# Reading a binder interface on a DUF5666 domain, one design at a time

## The target and its site

The target is a DUF5666 domain-containing protein from Candidatus Kaiserbacteria, possibly one domain of a longer chain. The binder is a 90-residue minibinder.

Target sequence: MREIHIANNGLMLLRGATVVSNSFGVIRVSMKWGFADFTWQIHTAPGTKFFTSKGEKETVEDIAAGDTVTVTGMLTGNGEEPTIVAEFVSEK

Starting binder sequence: GSERYIVRRDKEEGEVRIINLKTGEEVIIPTSKLLDFMIDFARKSKLPKYIILREDENGNENVLIIEVKPIEELLEEMREAMEEEELESQ

Here is the predicted structure of the unmutated complex.
């Protein structure tokens, strides 16, 4: 199930996003449907936590293109590609 | 309860139709503006609410559902997901 949750205060949950790239810890993800493709930049903070599909801790370097992830965080920035400063990134 | 909208491709390439299921009102916007529309829609609410976009109940990717829900439901989902991962990592 793919979902985009957007709260009025900027809290975000992306469920089922596909990792497109990870360039030096700046992760780009895509969520595609039959008529729409949403892309997001995922930025990390010192407190950002990463987990494997089995619930084991990992690091930002372990996130690879093609992975399916759930991301929670805060929507920030302006522009065509919205940015989330991640609190939690979990592989599916 | 919650307010629901249907989002689907319009007749013209590059446009989507958003239908308020309660009122039947419809609006057509460029597909490229859908995310901005959702962000603006969420931010305009003065009450603590959130918007969820997902596939319809049948998994039809050509029809998306927008639901408006109390923010407490989102906070609970986030809390539960974080607690499950932390418990499994111990």

The site is mostly strands, and much of it is greasy. The target's I4, I6, A7, L11 and L13 lie near the aromatics W33, F35, F38 and W40, while R2, E3, R15 and K92 add charge. The starting binder lays strand 4 along the target's R2–N8 stretch, pairing backbone to backbone. Helix 1 covers F38, W40 and L75, helix 2 runs from H5 towards F88, and V7, R9 and V16 meet F35.

Both the structures and the binding effects described here are computed, so only experiments could confirm them. Each design is compared with the parent sequence, meaning the best one so far.

## Helix 1 and the central strands

Once the L34→K, L35→I, L47→F variant is considered, binding to the target is expected to decrease sharply relative to the parent sequence. In the parent, helix 1 sets L34 on the target's F38 and L35 on F38, W40 and P82, while L47, in the next loop, makes a backbone H-bond to N8. The new side chains cannot be placed reliably. Charged K34 probably suits greasy F38 poorly, but the three effects cannot be separated. The parent stays.

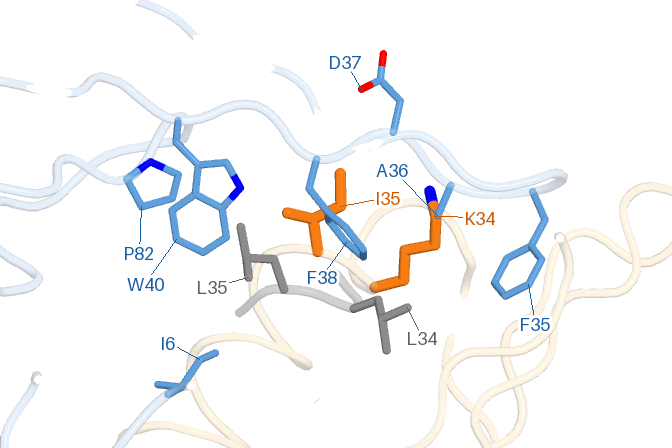
Close-up of L34→K and L35→I near the target's F38, W40 and P82, with old side chains in gray, new ones in orange and target residues in blue. The close-ups each come from a single predicted structure, whose polar contacts are dashed; some don't hold up in repeat predictions, and the text doesn't count them.

Under A42→M, Y50→W and L64→F, predicted binding to the target is much worse. M42, on helix 1, keeps I6 and adds A7 and N8. On strand 4, W50 trades H5 and A7 for I6, and on strand 5, F64 still covers W33 and F35. Nearby, I52 loses E3. All three side chains grow, so crowding is a possible cause, though the contacts do not show it directly. The parent is kept.

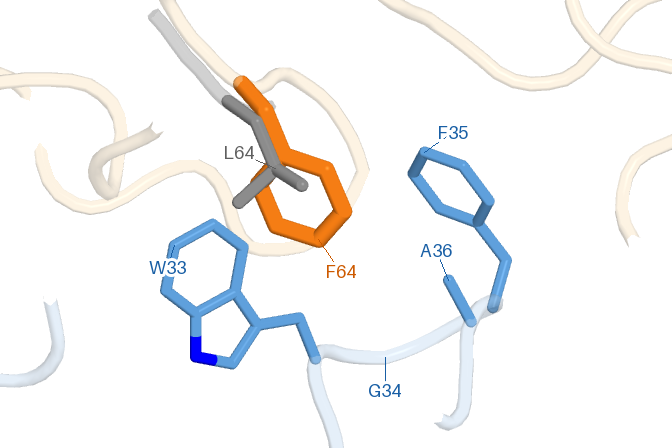
Close-up of L64→F beside the target's W33, G34, F35 and A36.

In this model, R9→M, I39→V and L53→E together appear to leave the binder worse at binding the target. On strand 1, R9 gives up its side-chain H-bond to the backbone of G34, though M9 touches W33, G34, F35 and A36. V39 still rests on L75. In the middle of strand 4, L53 had paired with I4 and covered I4, W33 and F38; E53 keeps only W33. A negative charge is likely a poor replacement for leucine in such greasy surroundings. None of these mutations is carried forward.

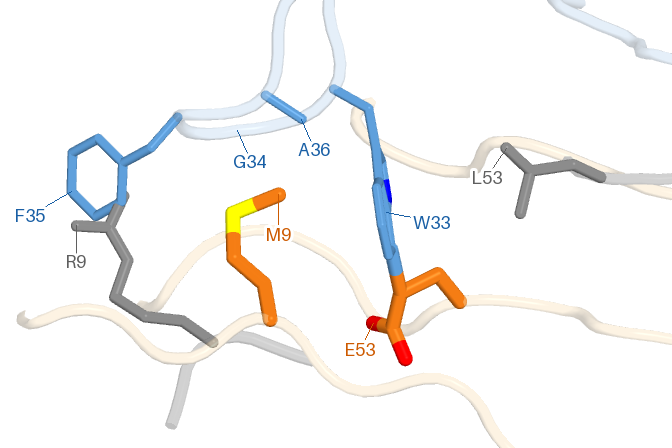
Close-up of R9→M and L53→E around the target's W33, G34, F35 and A36.

## The start of strand 4 and the far end of helix 2

The verdict on P48→G with E86→F is improved predicted binding. P48, at the start of strand 4, only brushes the target's N8, and G48 settles on nothing. On helix 2, E86 had a salt bridge with the target's K49; F86 has no lasting partner in its place. The binder's L47 and K49 also lose their H-bonds to N8, while Y50 gains I6. These contacts do not explain the gain. Both mutations are carried forward into a new parent sequence.

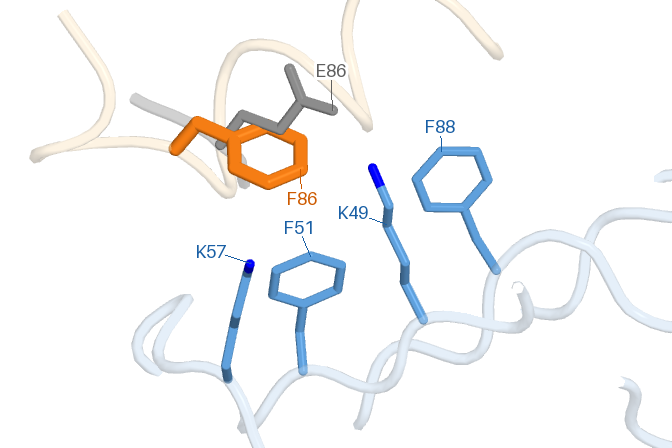
Close-up of E86→F near the target's K49, F51, K57 and F88.

Should N20→R, L53→E and E85→D be made, recognition of the target is predicted to deteriorate severely. Residue 20, on strand 2, touches nothing before or after. L53 had paired with I4 and covered I4 and F38, whereas E53 only grazes W33. On helix 2, E85 had held F51 and S90; D85 hovers loosely near R15, T70 and K92. The binder shifts, and I51 loses its backbone pairing with I6. The charge at 53 is again a plausible cause, but not an isolated one. The parent stays.

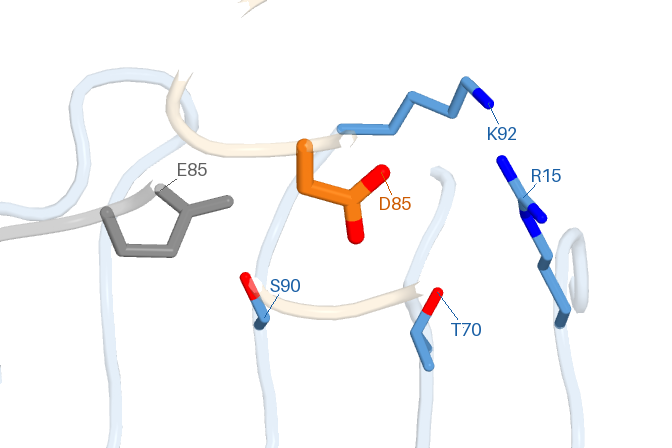
Close-up of E85→D near the target's R15, T70, S90 and K92.

Introduced into the binder, L53→E, M82→F and S89→N give a predicted affinity that is badly compromised. E53 once more forfeits I4 and F38. M82, on helix 2, had covered F88, but F82 merely skims L13. Residue 89, near the end of that helix, finds no lasting partner either way. The binder moves again, and I51 loses I6 while I52 loses H5. Glutamate's charge probably hurts at 53, though F82 may contribute. Nothing is carried forward.

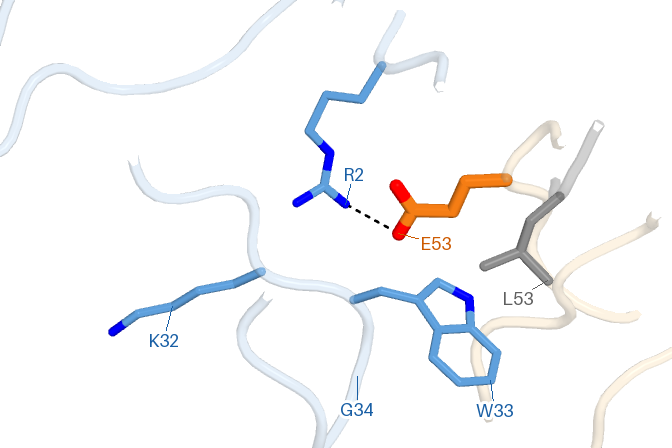
Close-up of L53→E around the target's R2, K32, W33 and G34.

Once the R43→I, I52→V variant is considered, binding of the binder to the target is expected to stay about level with the parent sequence. On helix 1, R43 grazes N8 and L75, and I43 grazes N8 alone. On strand 4, V52 keeps H5 but drops E3. Valine and isoleucine are both greasy and similar in size, which may be why little changes. The parent is retained.

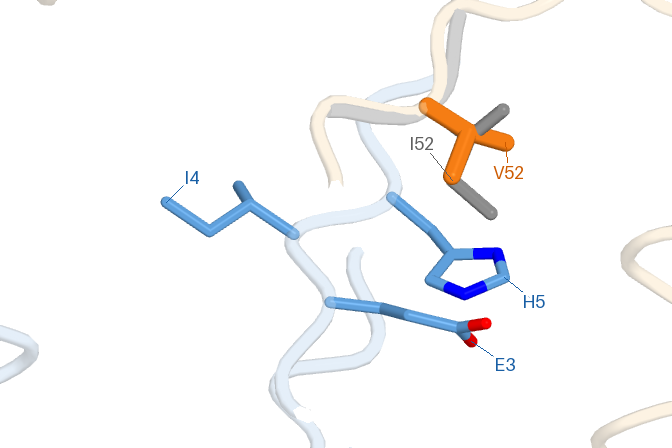
Close-up of I52→V beside the target's E3, I4 and H5.

## Strand 4 and the loop after it

Under T31→V, E55→W and M82→F, predicted binding to the target is better. On strand 4, E55 had a salt bridge with R2 and an H-bond to W33. W55 instead pairs backbone to backbone with R2, spreads over R2, I4, M31, K32, W33 and F38, and adds a side-chain H-bond to the backbone of K32. F82 keeps F88 and gains T70, T72 and S90, while V31, on helix 1, only brushes A36. Tryptophan's broad aromatic surface probably helps here, but the three mutations arrive together. All are carried forward.

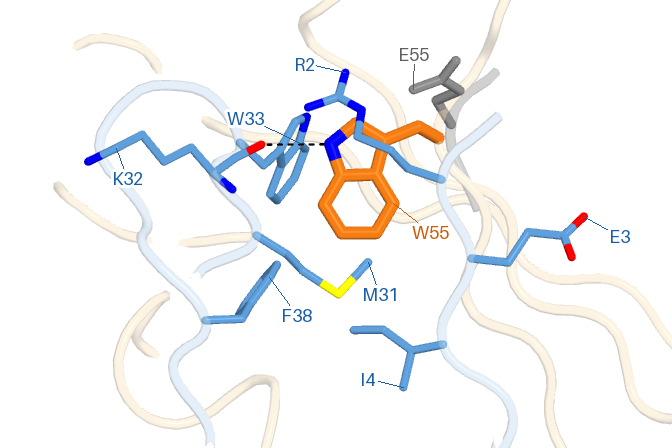
Close-up of E55→W among the target's R2, E3, I4, M31, K32, W33 and F38.

In this model, Y50→K, L53→E and E85→D appear to leave the binder much worse at binding the target. Y50 had covered H5 and A7, and L53 had paired with and covered I4; neither replacement finds a lasting partner. D85 keeps F51 and adds G55. The binder shifts, and I51 loses its pairing with I6. Swapping two greasy contacts for charged side chains is a likely cost, but K50 cannot be judged apart from E53. The parent stays.

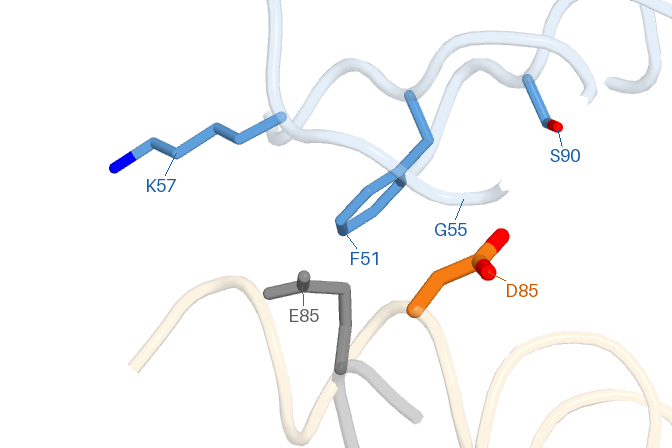
Close-up of E85→D near the target's F51, G55, K57 and S90.

The verdict on L53→P, E57→L and E77→D is strongly reduced predicted binding. P53 still touches I4 but loses the backbone pairing. In the loop after strand 4, E57 had rested on M1, and L57 does not. On helix 2, E77 had a salt bridge with R15, while D77 sits on H5 instead. Proline is poorly suited to the backbone pairing of a strand, which may account for part of the loss. The parent is kept.

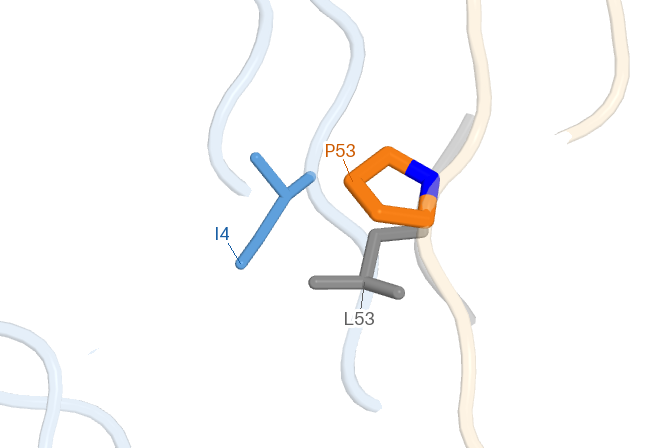
Close-up of L53→P beside the target's I4.

Should V7→S, E57→L and E61→R be made, recognition of the target is predicted to deteriorate. On strand 1, V7 had covered W33, which S7 only grazes. L57 keeps a trace of M1. R61 retains the backbone H-bond to W33, and elsewhere L53 loses I4. Small, polar serine is probably a weak partner for an aromatic ring, though the other two mutations may matter as well. None is adopted.

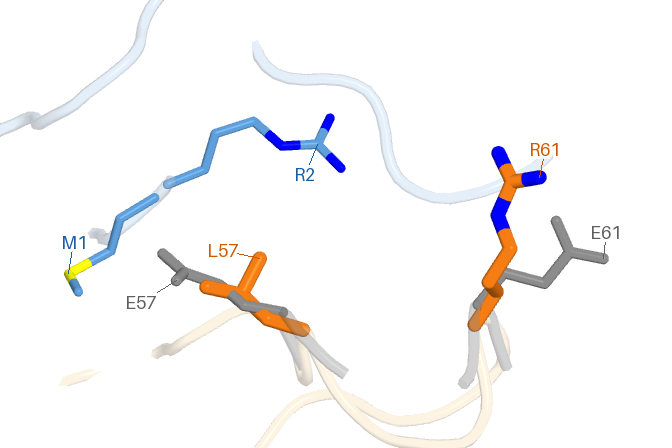
Close-up of E57→L and E61→R near the target's M1 and R2.

## The edge of strand 4 and the aromatic patch

Introduced into the binder, K49→L, Y50→K and N62→P give a predicted affinity that is improved. On strand 4, K49 had only brushed A7 and N8, while L49 pairs backbone to backbone with I6. K50 keeps H5 but gives up A7. On strand 5, N62 had grazed W33, and P62 now covers W33 and G34. The binder shifts, and V7, R9 and V16 move from W33 to F35. Proline's greasy ring may suit W33 better than polar asparagine, but no single mutation can take the credit. All three are carried forward.

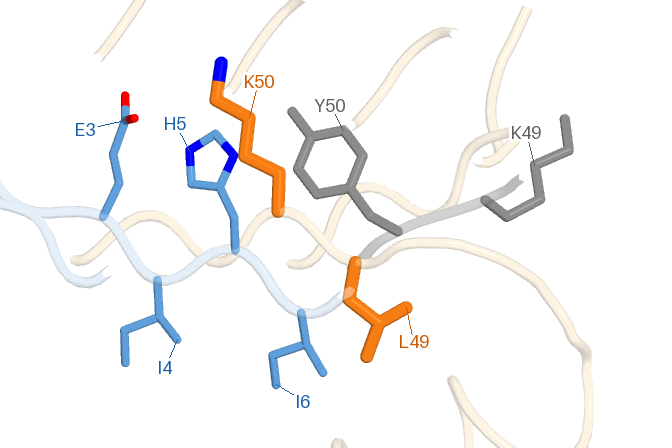
Close-up of K49→L and Y50→K along the target's E3, I4, H5 and I6.

Once the R9→E, K50→A, L64→F variant is considered, binding is expected to decrease sharply relative to the parent sequence. E9 actually gains contacts, touching W33, G34 and F35 and adding a side-chain H-bond to the backbone of F35. A50 barely reaches I4 and H5, and F64 exchanges F35 and F38 for W33. V7 and V16 lose F35. Alanine is perhaps too short to replace lysine against H5, but the blame is shared. The parent stays.

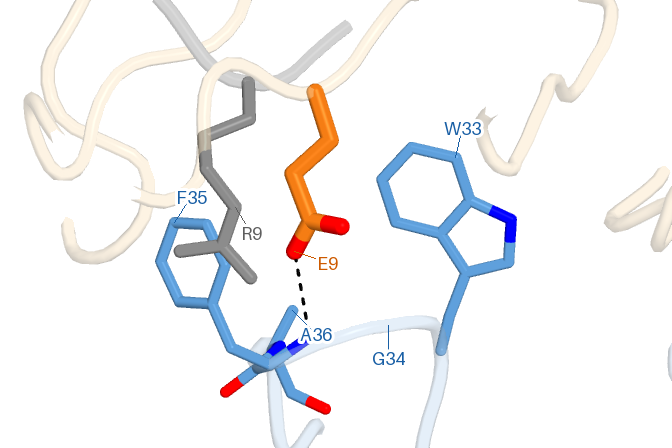
Close-up of R9→E beside the target's W33, G34, F35 and A36.

Under L53→M, W55→Y and L74→I, predicted binding to the target is essentially unaffected. M53 keeps the pairing with R2 and the contacts with R2, M31 and W33, and adds F38. Y55 stays on W33. On helix 2, I74 loosens its hold on H5 and loses A7. Each replacement keeps the greasy or aromatic character of the original, a likely reason for the small effect. The parent is retained.

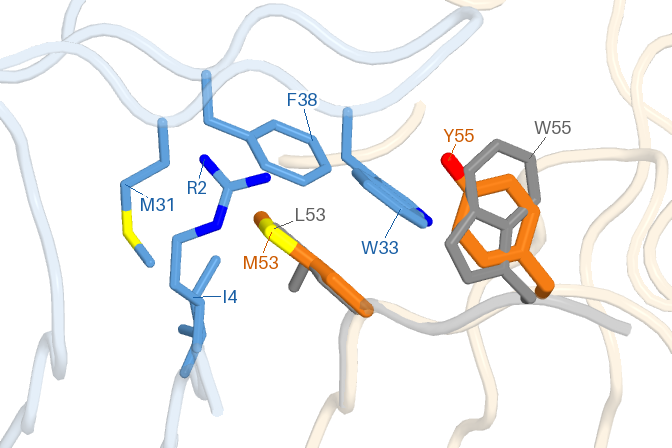
Close-up of L53→M and W55→Y near the target's R2, I4, M31, W33 and F38.

## Helix 1 and the strands once more

In this model, V31→H, L53→A and L74→G appear to leave the binder much worse at binding the target. H31 leaves F35 for D37, where its side chain H-bonds to the backbone. A53 keeps W33 but loses R2, M31 and the backbone pairing, and G74 touches nothing where L74 had covered H5 and A7. Cutting down two leucines probably leaves greasy surface uncovered. The parent is kept.

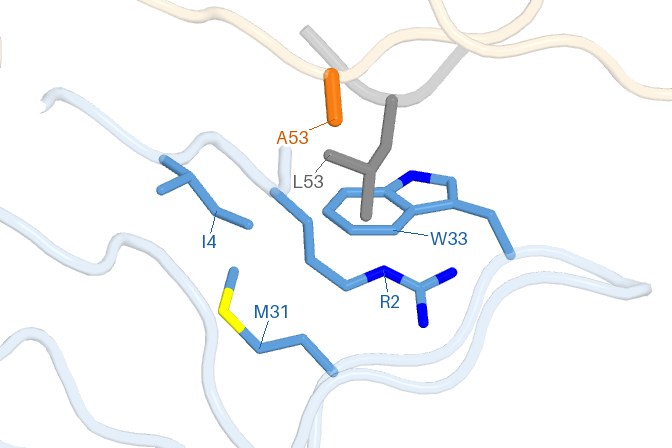
Close-up of L53→A near the target's R2, I4, M31 and W33.

The verdict on R9→V with I39→L is reduced predicted binding. V9 keeps F35 and adds W33. L39, on helix 1, keeps I6 and L75 and adds M12 and P82. V7 and V16 slide from F35 to W33, and L53 loses M31. Both mutated positions gain contacts, so the contacts do not explain the loss. Neither mutation is carried forward.

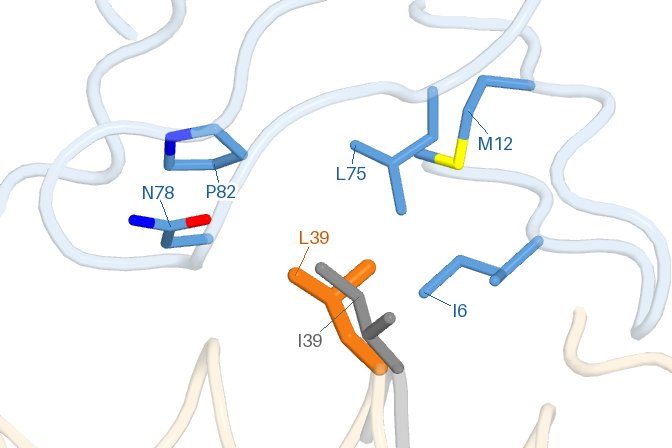
Close-up of I39→L among the target's I6, M12, L75, N78 and P82.

## The best design

The overall best is the parent sequence formed by K49→L, Y50→K and N62→P on top of P48→G, E86→F, T31→V, E55→W and M82→F. It is predicted to bind far better than the starting binder.

Best binder sequence: GSERYIVRRDKEEGEVRIINLKTGEEVIIPVSKLLDFMIDFARKSKLGLKIILRWDENGNEPVLIIEVKPIEELLEEMREAFEEEFLESQ

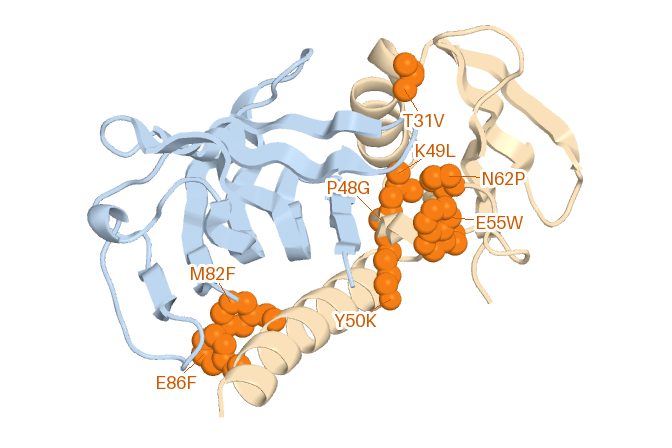
The whole complex, with the target in pale blue, the binder in pale orange and the side chains that differ from the start as orange spheres.

## What this target wants from a binder

The predictions favor a strand 4 that pairs with the target's R2–N8 edge and keeps a sizeable greasy side chain at 53. Leucine serves there and methionine seems tolerated, while every design with glutamate, proline or alanine does worse, though always alongside other mutations. At 55, a large aromatic facing W33 is favored: tryptophan came in with a gain, and tyrosine held level. At 50, lysine on H5 is workable in the best design, whereas designs with tryptophan or alanine fall behind.

Around the target's aromatic patch, the predictions favor greasy side chains at 7, 31, 62 and 64, and leucines at 34 and 35 over F38. Serine at 7, histidine at 31 and phenylalanine at 64 all appear in losing designs. R9 is best left alone: designs with methionine, glutamate or valine all lose, even as contacts grow. I39 also looks worth keeping.

On helix 2, leucine or isoleucine at 74 is favored over glycine. Phenylalanine at 82 suits the best design but did not offset E53 earlier, and E85 looks safer than aspartate. Above all, avoid placing charge in the greasy center, and do not take added contacts alone as a sign of better binding.